Nanobody recognition of a Prevotellaceae pyrophosphokinase

The target is 2-amino-4-hydroxy-6-hydroxymethyldihydropteridine pyrophosphokinase from Prevotellaceae.

Target sequence: MSKKRQLILALGTNHHRQENMRLAQAHLHDLLRDIEFSSSALTAAIGEFPGTYLNCVGRATTSLMLCELQTKFKAIEASCGDSREKREAGCIEMDIDILKYGEERLHEADWDRAYIQRLLIELYSR

Starting nanobody, numbered sequentially along the chain: QVQLVESGGGLVQAEGSLRLSCLVSGDISVILEMGWYRQAPGKQREFVARIRLNGSTAYADSVRGRFTISKDNSKKTLYLQMGSLQPEDTAVYYCRLEGFRQYWGQGTQVTVSS

Folding the sequences together gives this model.
Amino acid sequence: MSKKRQLILALGTNHHRQENMRLAQAHLHDLLRDIEFSSSALTAAIGEFPGTYLNCVGRATTSLMLCELQTKFKAIEASCGDSREKREAGCIEMDIDILKYGEERLHEADWDRAYIQRLLIELYSR
Amino acid sequence: QVQLVESGGGLVQAEGSLRLSCLVSGDISVILEMGWYRQAPGKQREFVARIRLNGSTAYADSVRGRFTISKDNSKKTLYLQMGSLQPEDTAVYYCRLEGFRQYWGQGTQVTVSS
């Protein structure tokens, strides 16, 4: 019997935001069949420029090891057009962070961000 | 300072019942999920049951149908009703709270004699 671990993800993008969010969620659904996403929310009410992110959180279960997940998530980011050069220029096509893997918390500072907390409450209230 | 205090453990004969309680004390802004985990001697801590903010529950296959998780929000208390106990259920049982921080209780011993 494969061991299942709880997974919580945070997704964020500041470039081609709607399309990249849709693409990333589709890829994640193919990888994690039981994944559920919160709604997508902007972190600032700005019409177009850097510093405005579209964000969501997701939860799933997985039997994959942490290193396998990290490798696959990097591939999904790249399929959305992510590159080192774009990140250095402030362009985040897609960023997929693991917030929780099994009992392990990751990106501890993100758990204190108001939008993360709001999206998690939404997700866990459904 | 948030604390989880388990109670209700003890020695019971096989096929018996116990009810575990977990009192949550301190200031907590939100509880996303609460659960019970257990650890038998020489084994890794394993999931037993959880209940989410919306009331949905899940159970490990080994306890499904025998154990019932519930909560009383007004008393800030989580419960685990354990029935049809078997020697294999012998373990230290831990309460877990998932909020914007993670909390564990100290554990309570459950021993099921044959």

Every structure and outcome described here is a computed prediction, and none rests on a binding measurement.

Round 1. Two swaps enter the binder together: L to N at position 32 in CDR1, and R to Y at position 96 in CDR3. L32 rests against the target's helical residues L120, I121 and Y124, while R96 lies near the like charge of target K100. Predicted affinity decreases sharply, and the starting design remains the incumbent. The variant has no reliable binding pose. A polar amide seems a poor match for that hydrophobic patch, though either swap could be responsible.

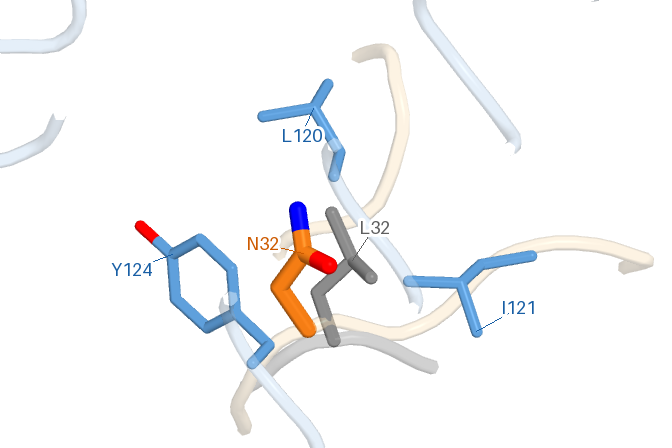
L to N at position 32, laid onto the earlier pose beside target L120, I121 and Y124, with the old side chain gray, the new one orange and target residues blue. Only one of the repeated predictions is pictured each time, with dashes for its possible hydrogen bonds; the discussion ignores those that don't recur across predictions.

Round 2. The swap is G to L at position 99 in CDR3, where the glycine backbone forms a hydrogen bond with R105 on a target strand. A large decrease in predicted affinity follows, and glycine stays. The model cannot place the variant with confidence. Leucine has the same backbone bonding groups, so its bulky side chain may instead disturb the shape of the loop.

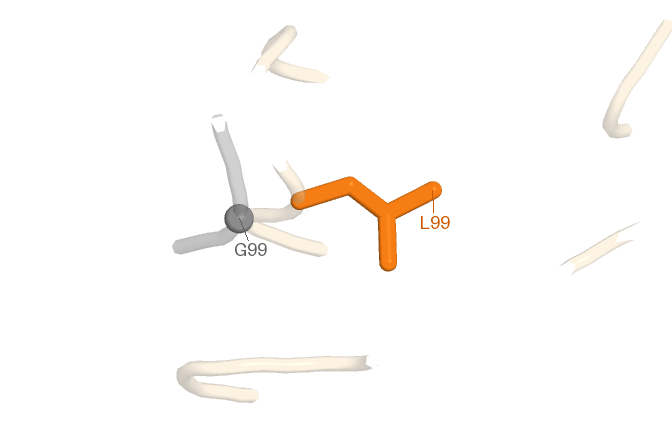
G to L at position 99, with no target residue near enough to be drawn.

Round 3. CDR3 changes from F to L at position 100. The phenylalanine lies against target Q117 and I121, and its backbone hydrogen-bonds to target R105. Predicted affinity decreases, so the swap is dropped. No dependable pose emerges. Leucine is still hydrophobic, which suggests that this site also needs the reach or flat face of an aromatic ring.

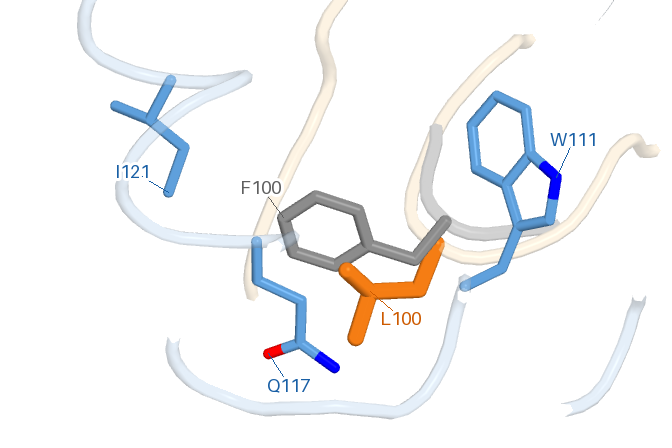
F to L at position 100, with target W111, Q117 and I121.

Round 4. This round pairs E to Y at position 98 with G to R at position 99. Binder E98 forms salt bridges with target K100 and R105, and the neighboring G99 bonds to R105 through its backbone. The pair decreases predicted affinity steeply and is discarded. The binding geometry is uncertain. Removing an acid and adding a base beside two positive target residues is plausibly unfavorable, but the two effects cannot be separated.

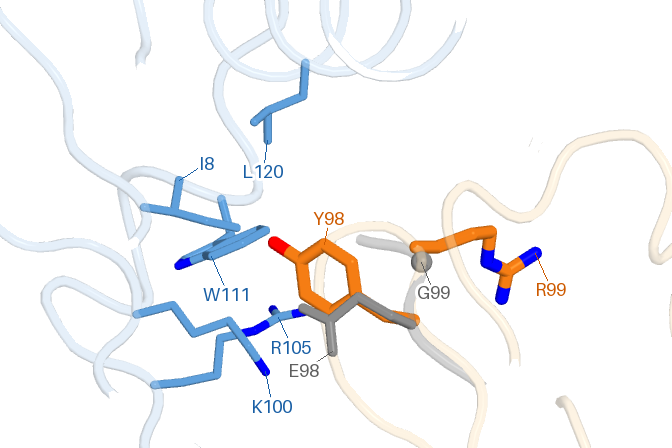
E to Y at position 98 and G to R at position 99, laid onto the earlier pose with target I8, K100, R105, W111 and L120.

Round 5. A single swap, L to S at position 32, replaces the leucine that touches target L120, I121 and Y124. Predicted affinity decreases greatly, and the incumbent stands. The variant finds no convincing placement. Serine is small and polar, so it probably leaves bare the hydrophobic surface that leucine covers.

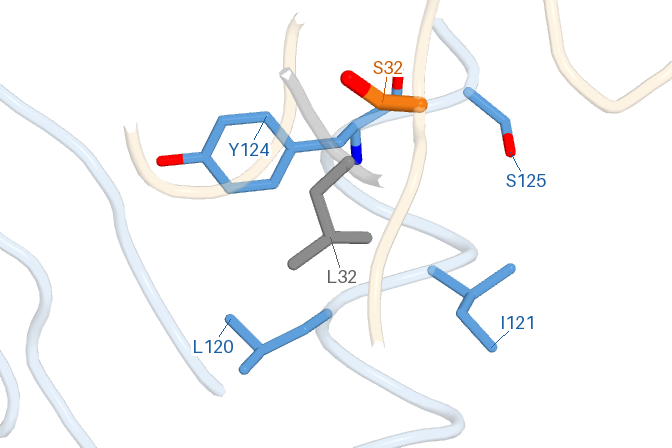
L to S at position 32, with target L120, I121, Y124 and S125.

Round 6. The same leucine, seated on target L120, I121 and Y124, is shortened by a swap of L to V at position 32. The result is another large decrease in predicted affinity, and leucine is kept. Again the pose is unresolved. Hydrophobic character alone appears insufficient: valine, one carbon smaller and branched nearer the backbone, may fail to reach the helix.

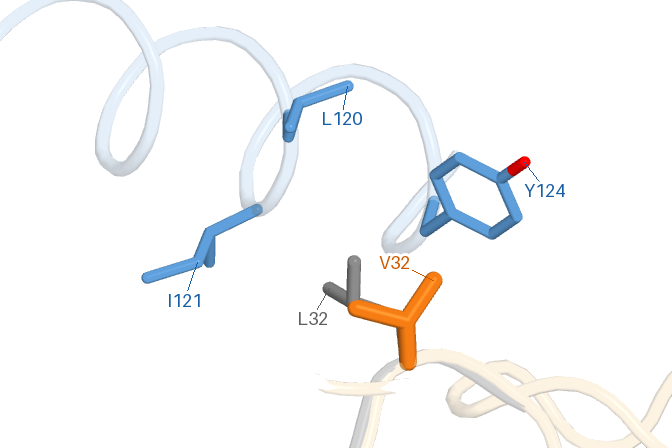
L to V at position 32, laid onto the earlier pose with target L120, I121 and Y124.

Round 7. CDR1 receives V to I at position 30 and L to I at position 32. V30 touches target I121, and L32 touches L120, I121 and Y124. Predicted affinity is essentially unchanged, and neither swap is carried forward. The pose shifts, bringing binder I30 against target L120 and Y124, and binder I32 against target I8, W111 and Y124. Binder R52 leaves target R59 and Y124 for Q6, while binder E98 and F100 gain packing on R105 and L120, respectively. Side chains of leucine's size apparently support an alternative fit, at least as a pair.

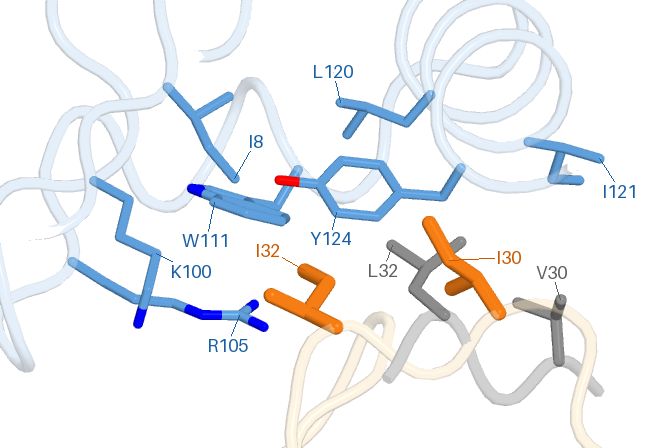
V to I at position 30 and L to I at position 32, with target I8, K100, R105, W111, L120, I121 and Y124.

Round 8. The swap of F to G at position 100 removes the ring that meets target Q117 and I121. Predicted affinity decreases heavily, leaving the incumbent in place. No trustworthy complex is obtained. Glycine could in principle keep the backbone bond to target R105, but it offers no side-chain packing and may loosen CDR3.

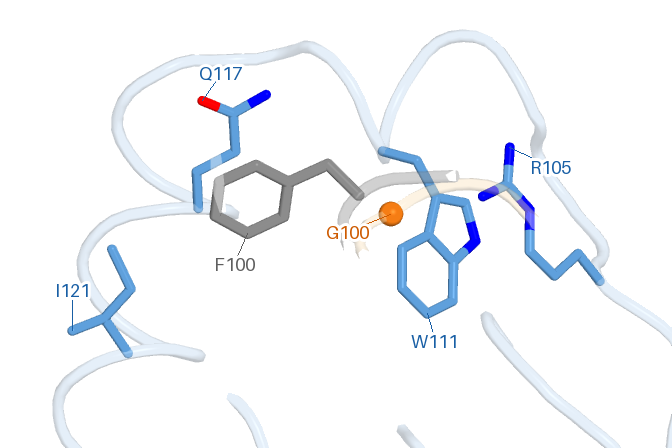
F to G at position 100, with target R105, W111, Q117 and I121.

Round 9. In CDR2, the swap is L to F at position 53, whose leucine sits against the target's helical Y124 and S125. This brings a large decrease in predicted affinity and is not retained. The model settles on no clear pose. A rigid ring may be too bulky for the space, although one substitution cannot establish a size limit.

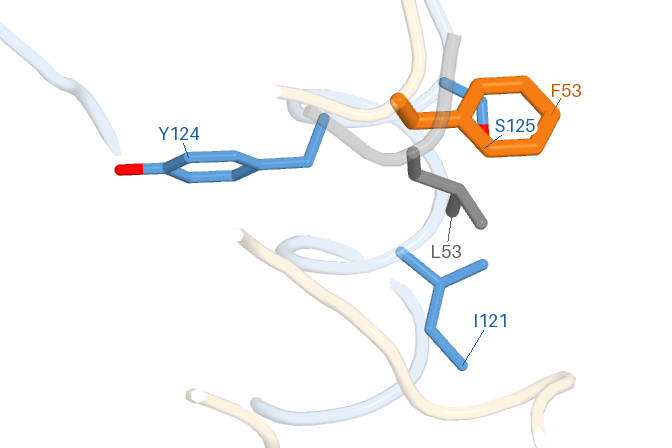
L to F at position 53, with target I121, Y124 and S125.

Round 10. E to M at position 98 accompanies F to P at position 100. The glutamate pairs with target K100 and R105, while the phenylalanine contacts Q117 and I121 and bonds to R105 through its backbone. Predicted affinity decreases sharply, and both swaps are set aside. The variant lacks a credible pose. Methionine cannot form salt bridges, and proline has neither an aromatic ring nor a backbone NH, so either could account for the loss.

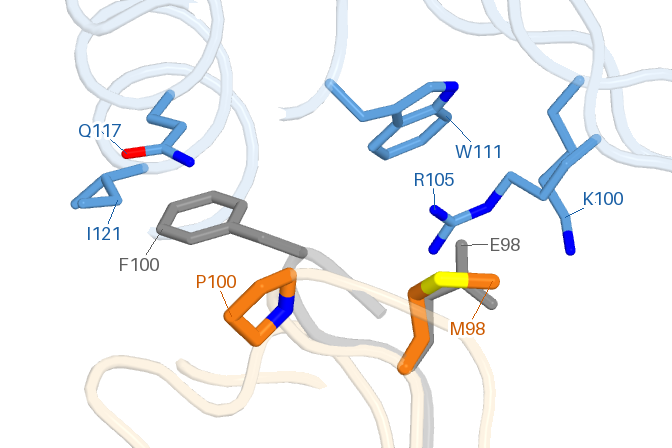
E to M at position 98 and F to P at position 100, laid onto the earlier pose with target K100, R105, W111, Q117 and I121.

Round 11. The swaps are R to W at position 52 in CDR2 and F to W at position 100 in CDR3. R52 touches target Y124 and presses against the like-charged R59, while F100 lies on target Q117 and I121. Predicted affinity increases, and this variant becomes the incumbent. W52 keeps the Y124 contact and hydrogen-bonds to target Q6. W100 keeps the phenylalanine's contacts, including the backbone bond to R105, and adds target L120. Elsewhere, binder E33 and R50 engage Q6, R96 bonds to the backbone of target E103, and L32 loses I121. Relief of charge repulsion and broader aromatic packing may both help, but neither swap can be credited alone.

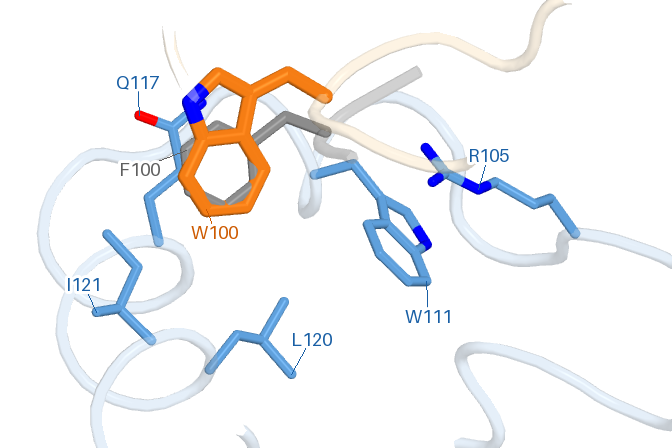
F to W at position 100, with target R105, W111, Q117, L120 and I121.

Round 12. The new incumbent takes Q to D at position 102, a CDR3 residue that leans on target R105. Predicted affinity decreases by a wide margin, so glutamine remains. No pose is well supported. Although an acid might seem suited to an arginine neighbor, aspartate is short, offers little packing surface and may be repelled by nearby target E103.

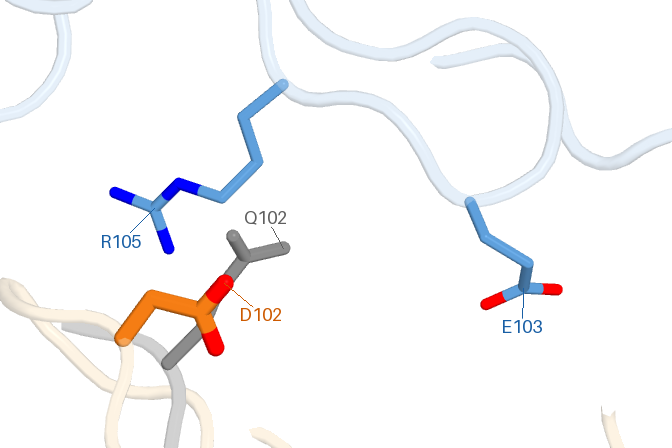
Q to D at position 102, with target E103 and R105.

Round 13. The swap is G to S at position 99, where glycine contributes a backbone hydrogen bond to target R105. An increase in predicted affinity makes this the incumbent, with both tryptophans retained. Serine keeps the same bond and adds no contact, so the contacts do not explain the gain. A small side chain may steady the loop where the larger leucine and arginine might distort it.

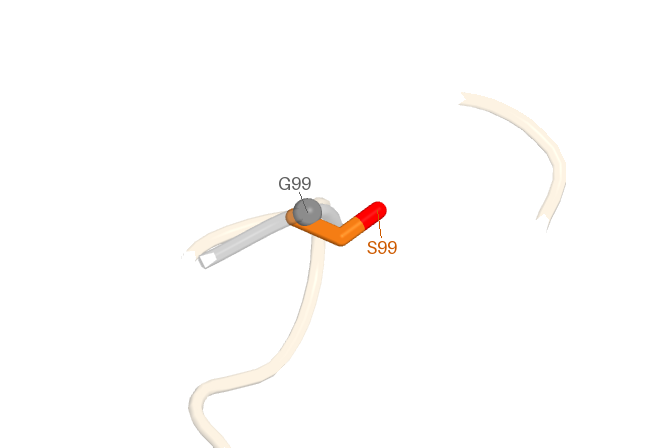
G to S at position 99, with no target residue close enough to be drawn.

Round 14. The binder changes from Q to G at position 102. In the incumbent, this glutamine rests on target R105 and hydrogen-bonds to the backbone of E103, in a target loop. Predicted affinity decreases strongly, and the swap is abandoned. The variant cannot be positioned reliably. Together with the aspartate result, this suggests a need for enough side chain to cover R105.

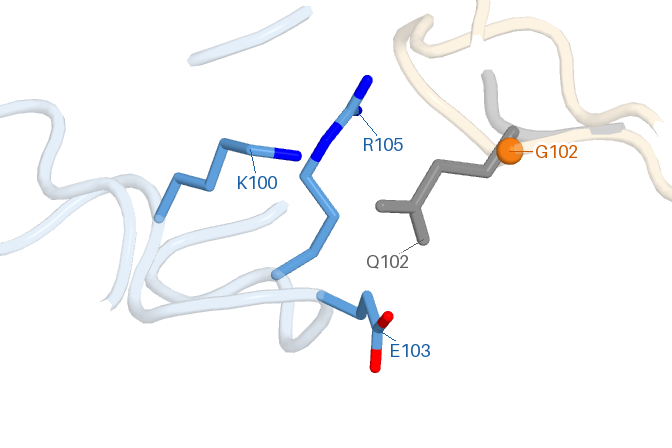
Q to G at position 102, laid onto the earlier pose with target K100, E103 and R105.

Round 15. R to M at position 50 in CDR2 is combined with R to P at position 96 in CDR3. R50 touches target Q6, and R96 touches target E103 while lying near the like charge of K100. The decrease in predicted affinity is large, and the incumbent keeps both arginines. The pose is indeterminate. Proline may disrupt the backbone at the base of CDR3, but its effect is not isolated from that of methionine.

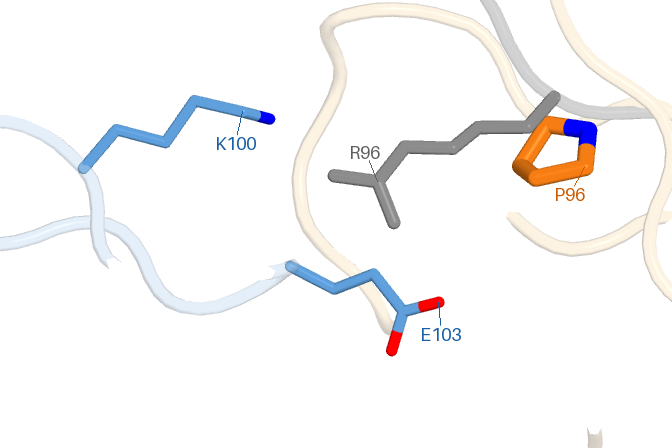
R to P at position 96, laid onto the earlier pose with target K100 and E103.

Round 16. The swap of Q to I at position 102 replaces the glutamine that contacts target R105 and bonds to the E103 backbone. Predicted affinity increases greatly, and isoleucine joins the incumbent. I102 gives up the hydrogen bond but still lies against R105, and binder R50 gains a salt bridge with target E103. Arginine has a hydrocarbon stem beneath its charged tip, and isoleucine probably covers it well, as aspartate and glycine cannot.

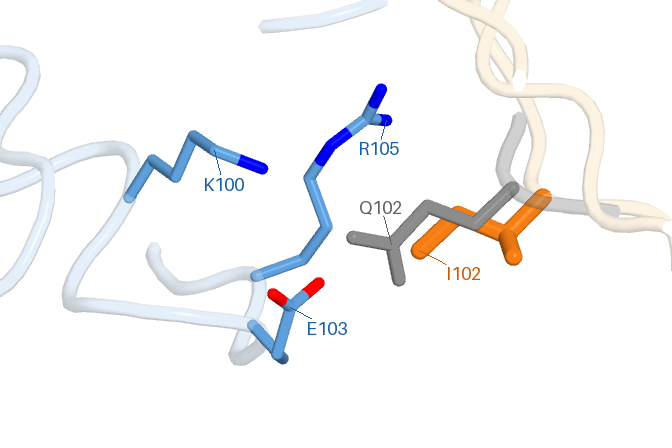
Q to I at position 102, with target K100, E103 and R105.

Round 17. The swap is R to V at position 50, removing the arginine now paired with target E103. Predicted affinity holds about level, and the incumbent is retained. V50 makes no consistent contact with the target. The salt bridge therefore seems dispensable, and is unlikely to be the main source of the gain in round 16. The tolerance of valine also makes proline the likelier cause of the loss in round 15.

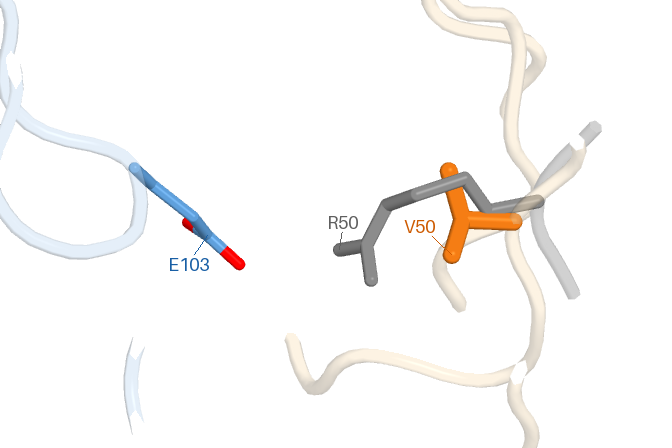
R to V at position 50, with target E103.

The best design overall is the incumbent from round 16. It carries R to W at position 52, G to S at position 99, F to W at position 100 and Q to I at position 102. Its predicted affinity is far above that of the starting nanobody, and its interface is modelled with confidence.

Final sequence: QVQLVESGGGLVQAEGSLRLSCLVSGDISVILEMGWYRQAPGKQREFVARIWLNGSTAYADSVRGRFTISKDNSKKTLYLQMGSLQPEDTAVYYCRLESWRIYWGQGTQVTVSS

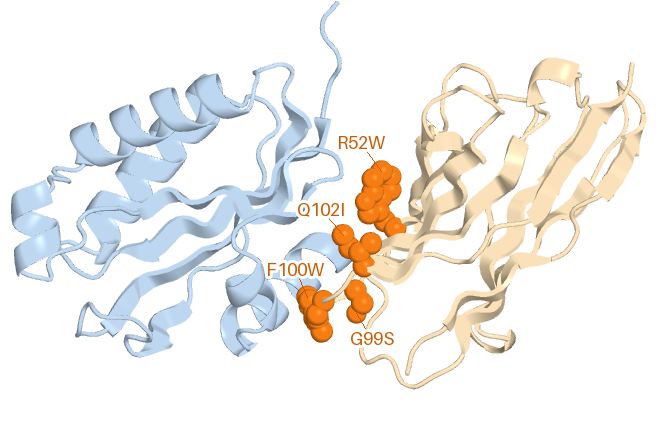
The final complex, with the target pale blue, the binder pale orange and side chains that differ from the start shown as orange spheres.

The predictions favor a binder that covers the target's helical surface with sizeable hydrophobic side chains. Binder L32, W52 and L53 gather around target Y124, with N54 alongside on S125 and R126. Position 32 seems to need a side chain of leucine's size, and position 100 a large aromatic, whose tryptophan spans target W111, Q117, L120 and I121.

Around target R105, the predictions favor backbone hydrogen bonds from binder positions 99 and 100, a small serine at 99 and a hydrophobic isoleucine at 102. Complementary charges complete the modelled interface: binder E98 pairs with target K100 and R105, R101 with target D112, and R96 and the replaceable R50 with target E103. The predictions argue against small or polar residues at 32, phenylalanine at 53, bulk at 99, loss of the ring at 100, and aspartate or glycine at 102. Replacing E98 or R96 also looks risky, though those swaps are tested only alongside others.